Designing a minibinder against an archaeal molybdopterin dinucleotide-binding domain

The starting design is a 64-residue, three-helix minibinder set against a molybdopterin dinucleotide-binding domain-containing protein from Candidatus Bathyarchaeota archaeon. Every structure and outcome here is computed, and none is measured.

Target: MSSHVSRQFKLVITRTHNSELMSKMGSLNSEYANSVAIVSISKSSMVEMGIKNGDNVEVSSLFNSVVVRVKADESLEDDVAVMPMSPWSMSLLPPFMGQEGFPIYGRVMVSIKPTSKTTTKLQELLSSD

Starting design: SKEEKVSAILKKFEDDIKENVMPPFLVYLKNKGDKPPSKEEIEVYRKMWAAYEKTKKELRKVFQ

The binder's first helix lies against target Met22, Tyr32 and Pro87, while the following loop and second helix reach Ile13 through Arg15. Its third helix runs across target Met85, Met90 and Phe96 to Leu126 and Asp129. Each new design is compared with the incumbent, the best so far.

1. What does E3Q, near the start of the first helix, do? Result: Predicted affinity is essentially unchanged, and the incumbent stays. Glutamine rests against target Ser27 as glutamate does, so the negative charge seems unimportant.

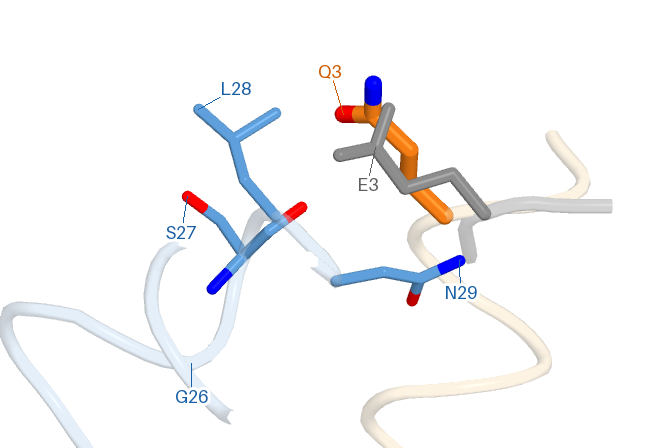
E3Q near target Gly26, Ser27, Leu28 and Asn29, with the old side chain gray, the new one orange and target residues blue. Throughout, dashed lines are the polar contacts of just the one model drawn; the text goes by what most predictions agree on, which may be fewer bonds.

2. How does R60K fare, late in the third helix? Result: It is predicted to be tolerated, without displacing the incumbent. Lysine keeps arginine's packing on target Leu126 and salt bridge to Asp129. It loses a hydrogen bond to the Leu126 backbone, apparently at little cost.

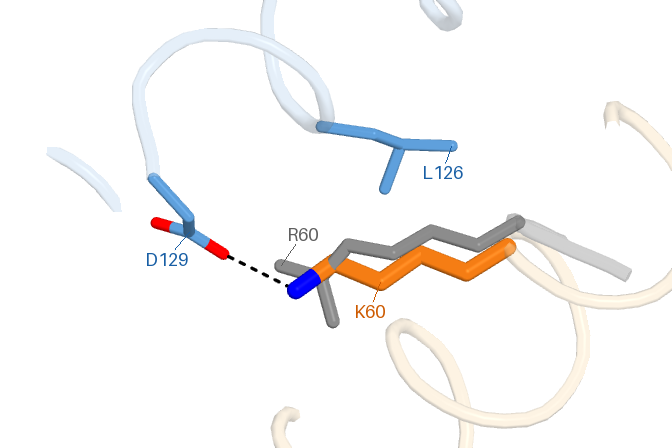
R60K beside target Leu126 and Asp129.

3. And K56F, one turn earlier? Result: This edit is expected to reduce affinity sharply and is dropped. The lysine lies against target Leu126 and pairs with Asp129, whereas the new design cannot be placed reliably. A rigid aromatic ring may suit this partly polar site poorly.

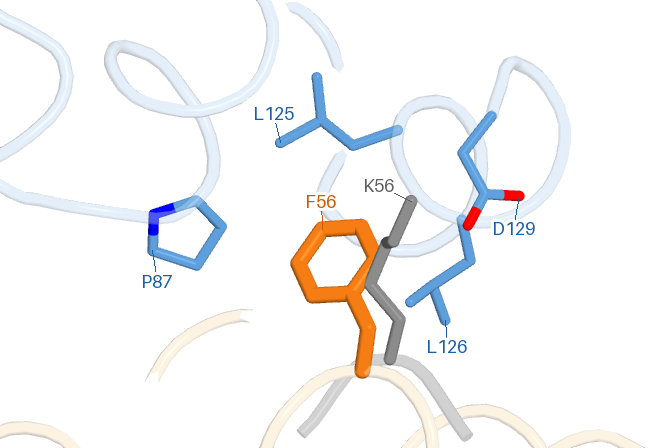
K56F with target Pro87, Leu125, Leu126 and Asp129.

4. What follows from E3Q+F13W, both in the first helix? Result: Predicted affinity rises, making this the incumbent. Binder Gln3 now hydrogen-bonds to the target's Gly26 backbone. Tryptophan keeps phenylalanine's contacts with target Ser86 and Pro87 and adds Met85 and Met90. Since E3Q alone changes little, the larger ring probably helps by covering more hydrophobic surface.

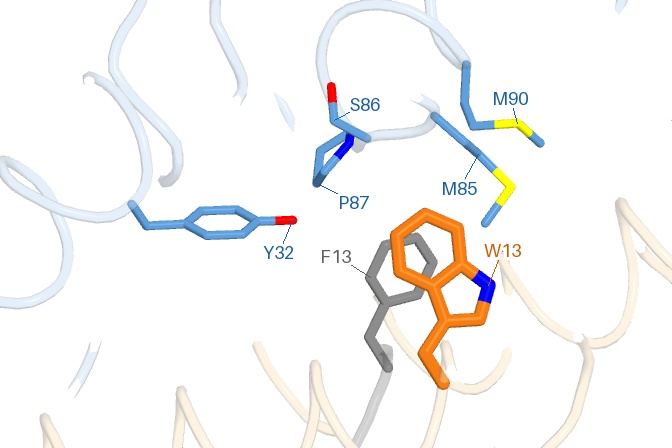
F13W among target Tyr32, Met85, Ser86, Pro87 and Met90.

5. Does R46K, in the third helix, matter? Result: It is predicted to boost binding and is carried forward. Both side chains lie against target Phe96, so the local contact offers no explanation. Elsewhere, binder Lys18 gains a backbone hydrogen bond to target Arg15 and binder Pro37 meets Ile104, suggesting an indirect effect.

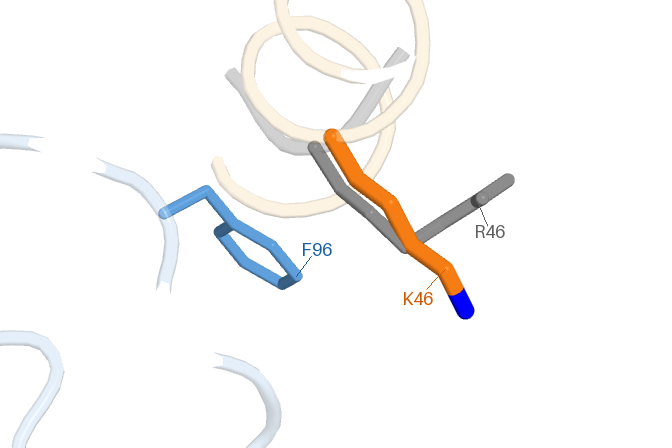
R46K next to target Phe96.

6. What about D34Q, in the loop after the second helix? Result: Predicted affinity falls steeply, and the incumbent stands. Neither residue touches the target consistently, yet the bond from binder Lys18 to target Arg15 disappears. Aspartate may help shape the loop, but the contacts leave the size of the loss unexplained.

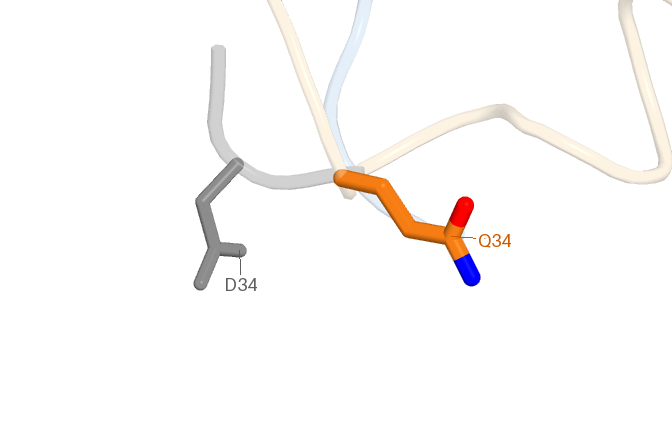
D34Q, with the old binder laid onto the new pose and no target residue near enough to draw.

7. How does S7D+F25Y, spanning the first two helices, compare? Result: The pair is predicted to be very damaging and is discarded. Binder Ser7 hydrogen-bonds to target Asn29 and the Met25 backbone, while aspartate only grazes Leu28. Binder Phe25 nestles against target Met85, Met90 and Leu93, while tyrosine finds no stable partner. Either loss could be responsible.

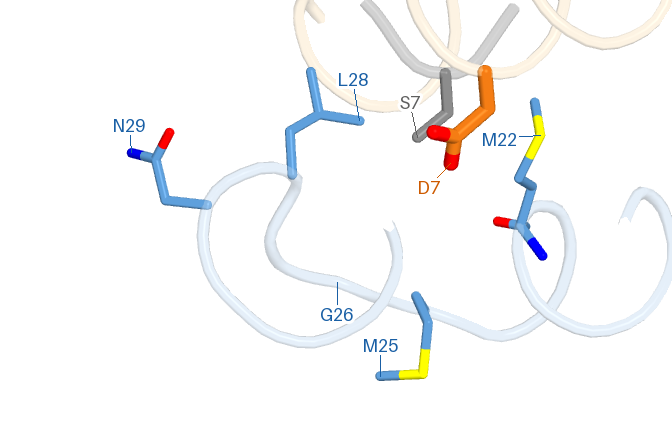
S7D near target Met22, Met25, Gly26, Leu28 and Asn29.

8. What happens with F25Y+P36L, which adds a loop edit to the tyrosine? Result: This design is predicted to diminish binding greatly, so the incumbent remains. Binder Tyr25 again loses phenylalanine's contacts, and Leu36 gives up proline's faint touch on target Tyr105. In this pose, a hydroxyl may be unwelcome in the greasy patch around target Met85.

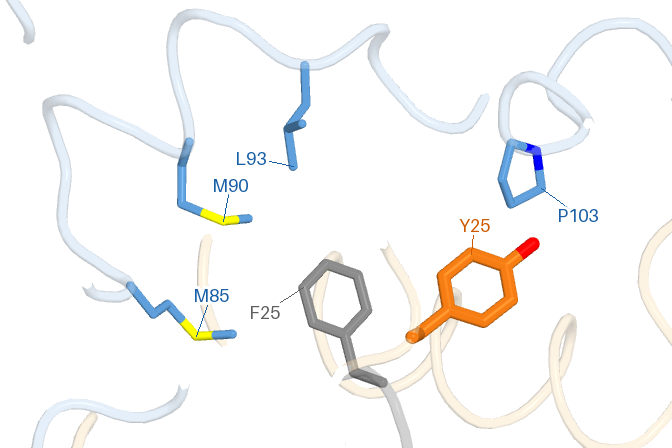
F25Y with target Met85, Met90, Leu93 and Pro103.

9. Where does Y28W+Y52A+K56R+R60K, across the second and third helices, lead? Result: Predicted affinity falls a long way, and nothing is kept. No dependable pose emerges. In the incumbent, binder Tyr28 hydrogen-bonds to the target's Ile104 backbone, Tyr52 covers Pro87 and Met90, and Lys56 and Arg60 meet Leu126. Removing the Tyr52 ring could leave a gap, but no edit can be singled out.

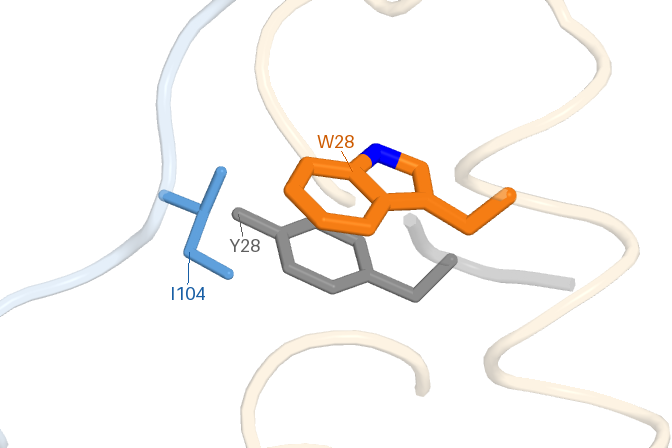
Y28W beside target Ile104.

10. What of M22P+P23D+F25Y+P36L, in and around the second helix? Result: The combination is expected to enhance affinity and becomes the incumbent. The binder shifts. Its Pro22 only brushes target Arg15, giving up methionine's packing there and on Met85. But Asp23, unlike the proline it replaces, hydrogen-bonds to target Thr14 and the Arg15 backbone. Binder Tyr25 moves onto target Val12, Thr14, Leu76 and Val82 and forms a backbone-to-backbone hydrogen bond with Ile13, while Leu36 skims Arg107. Only M22P+P23D separates this from design 8, so that pair seems to let the tyrosine reach a new site.

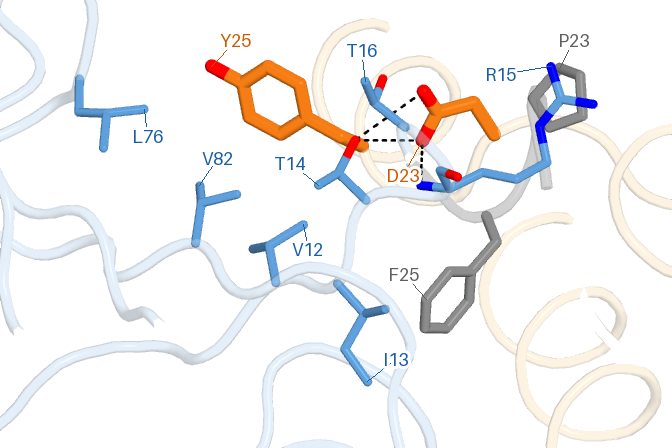
F25Y and P23D with target Val12 through Thr16, Leu76 and Val82, the old binder laid onto the new pose.

11. How does K18Q+D23E, in the first helix and following loop, turn out? Result: It is expected to reduce affinity markedly and is set aside. Binder Gln18 retains the backbone bond to target Arg15. Glu23 gains a salt bridge to Arg15 but loses both of aspartate's hydrogen bonds; the pose moves, and binder Tyr25 loses its bond to target Ile13. The shorter acid probably fits this strand edge better, though K18Q may contribute.

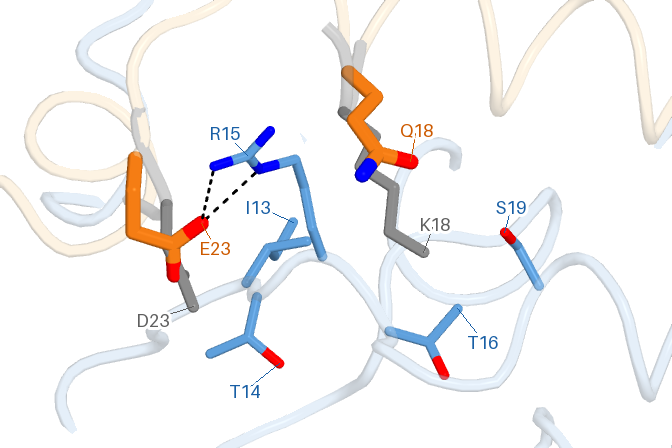
D23E and K18Q near target Ile13 through Thr16 and Ser19.

12. What does S7R do to the first helix's fit? Result: Predicted affinity holds about level, as does the incumbent's place. Serine hydrogen-bonds to the target's Met22 backbone; arginine also bonds to the Met25 backbone and lies against both residues. Ordering a long, flexible side chain may offset those gains.

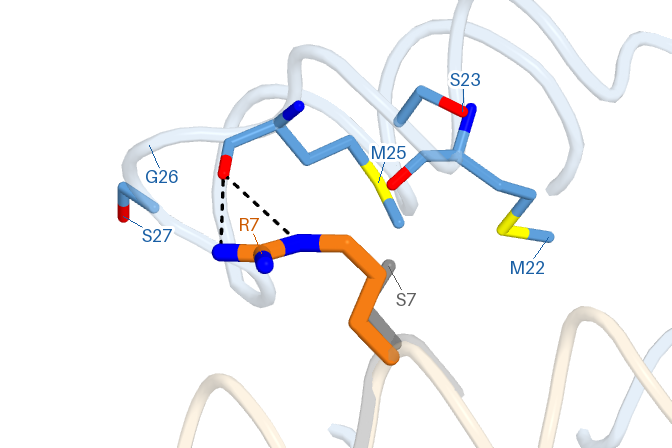
S7R with target Met22, Ser23, Met25, Gly26 and Ser27.

13. And E14T+K56S, in the first and third helices? Result: The pair is predicted to be tolerated but is not adopted. Binder position 14 stays in marginal contact with target Thr16 and Met85. Ser56 scarcely reaches target Leu126 and loses lysine's bond to the Ser128 backbone. Lysine thus looks dispensable here, suggesting that design 3 suffers from the ring it adds.

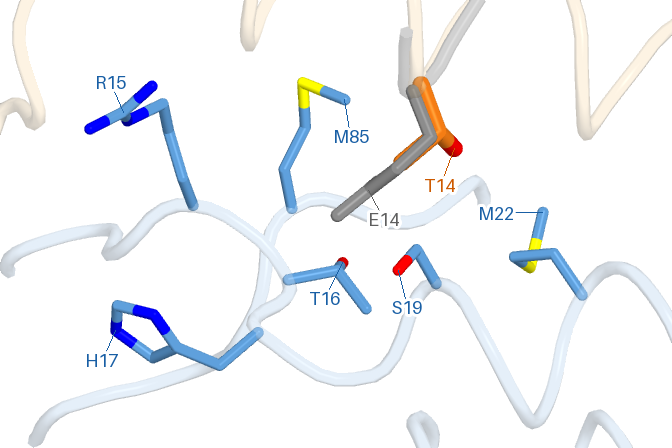
E14T near target Arg15, Thr16, Ser19, Met22 and Met85.

14. What comes of E14A+L36I, in the first helix and second loop? Result: Predicted affinity falls, and both edits are dropped. Alanine trades glutamate's glancing contacts for packing on target Met22, and isoleucine grazes target Arg107 as leucine does. These contacts do not account for the decline.

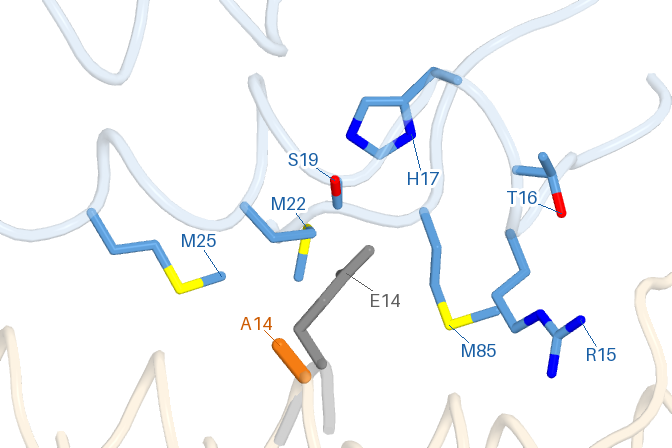
E14A near target Thr16, Ser19, Met22 and Met85.

15. How does the widely spread W13M+L36F+E41R+K56P fare? Result: It is predicted to be severely damaging, leaving the incumbent in place. No reliable pose is found. Binder Trp13 loses the ring that covers target Met85 and Met90, Arg41 replaces an acid paired with target Arg107, and Pro56 may distort the third helix. Their shares, and that of Phe36, cannot be separated.

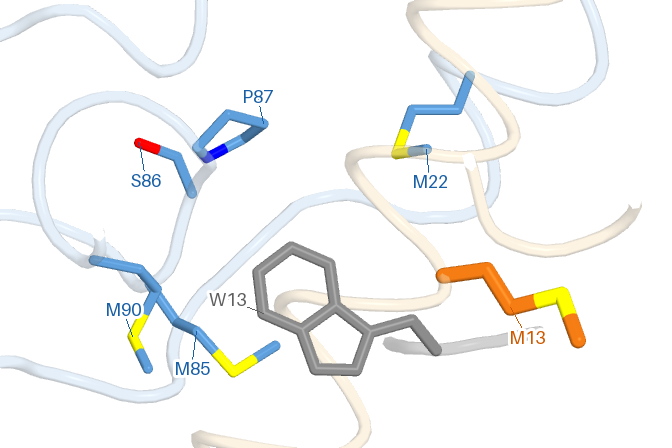
W13M, laid onto the earlier design's pose, with target Met22, Met85, Ser86, Pro87 and Met90.

16. What about E14Q+E19L+P24R+L59F, touching all three helices? Result: This design is predicted to diminish binding substantially and is not kept. Binder Gln14 reaches target Met25, position 19 stays out of steady contact, and Phe59 extends from target Leu126 to Gln123 and Ser127. However, Arg24 loses proline's packing on target Ile13, the pose shifts, and binder Leu10 leaves target Met22 and Tyr32. These losses plausibly outweigh the additions.

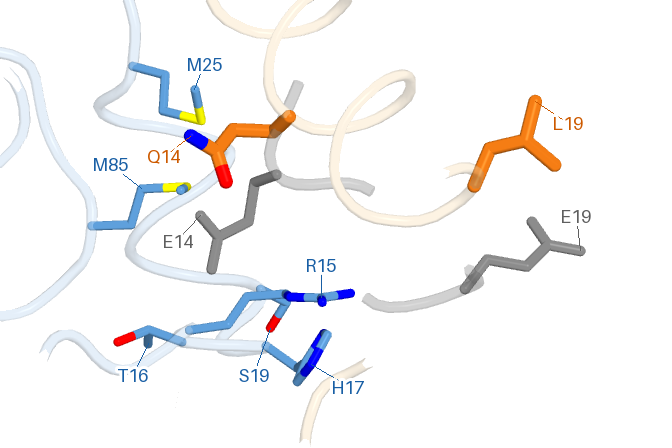
E14Q and E19L near target Arg15, Thr16, Ser19, Met25 and Met85.

The overall best is design 10, which carries E3Q+F13W+M22P+P23D+F25Y+P36L+R46K. Its predicted affinity is far above the starting design's, and its interface is modelled with confidence.

Final design: SKQEKVSAILKKWEDDIKENVPDPYLVYLKNKGDKLPSKEEIEVYKKMWAAYEKTKKELRKVFQ

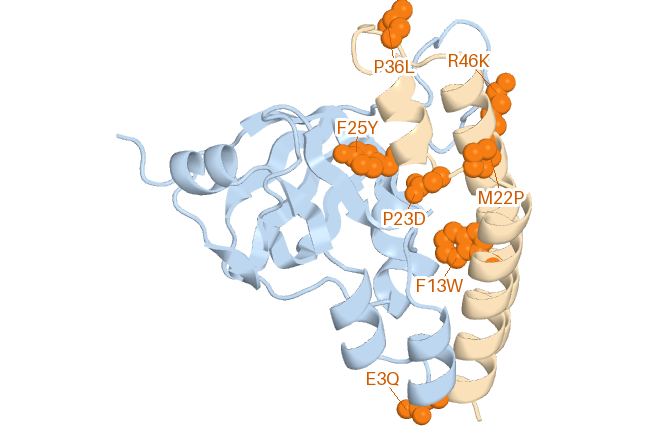
The final complex, with the target pale blue, the binder pale orange and side chains that differ from the start as orange spheres.

The predictions favor broad hydrophobic cover of target Met85, Pro87 and Met90, supplied by binder Trp13, Met48, Trp49 and Tyr52. Along target Val12 through Arg15, they favor a short hydrogen-bonding acid at binder position 23, with Pro22, Pro24 and Tyr25 around it. In the final model, binder Tyr45 also bonds to the target's Ile13 backbone, Glu41 pairs with Arg107, Leu59 and Phe63 cover Leu126, and Arg60 pairs with Asp129.

Some latitude appears at the binder's edges: glutamate or glutamine at 3, serine or arginine at 7, and arginine or lysine at 60. Lysine is preferred to arginine at 46. The predictions argue against phenylalanine at 56, glutamine at 34 and tyrosine at 25 without the accompanying edits at 22 and 23. Less certainly, since these edits come with others, they discourage lengthening Asp23, replacing Pro24, reversing the charge at 41 or removing the rings at 13 and 52.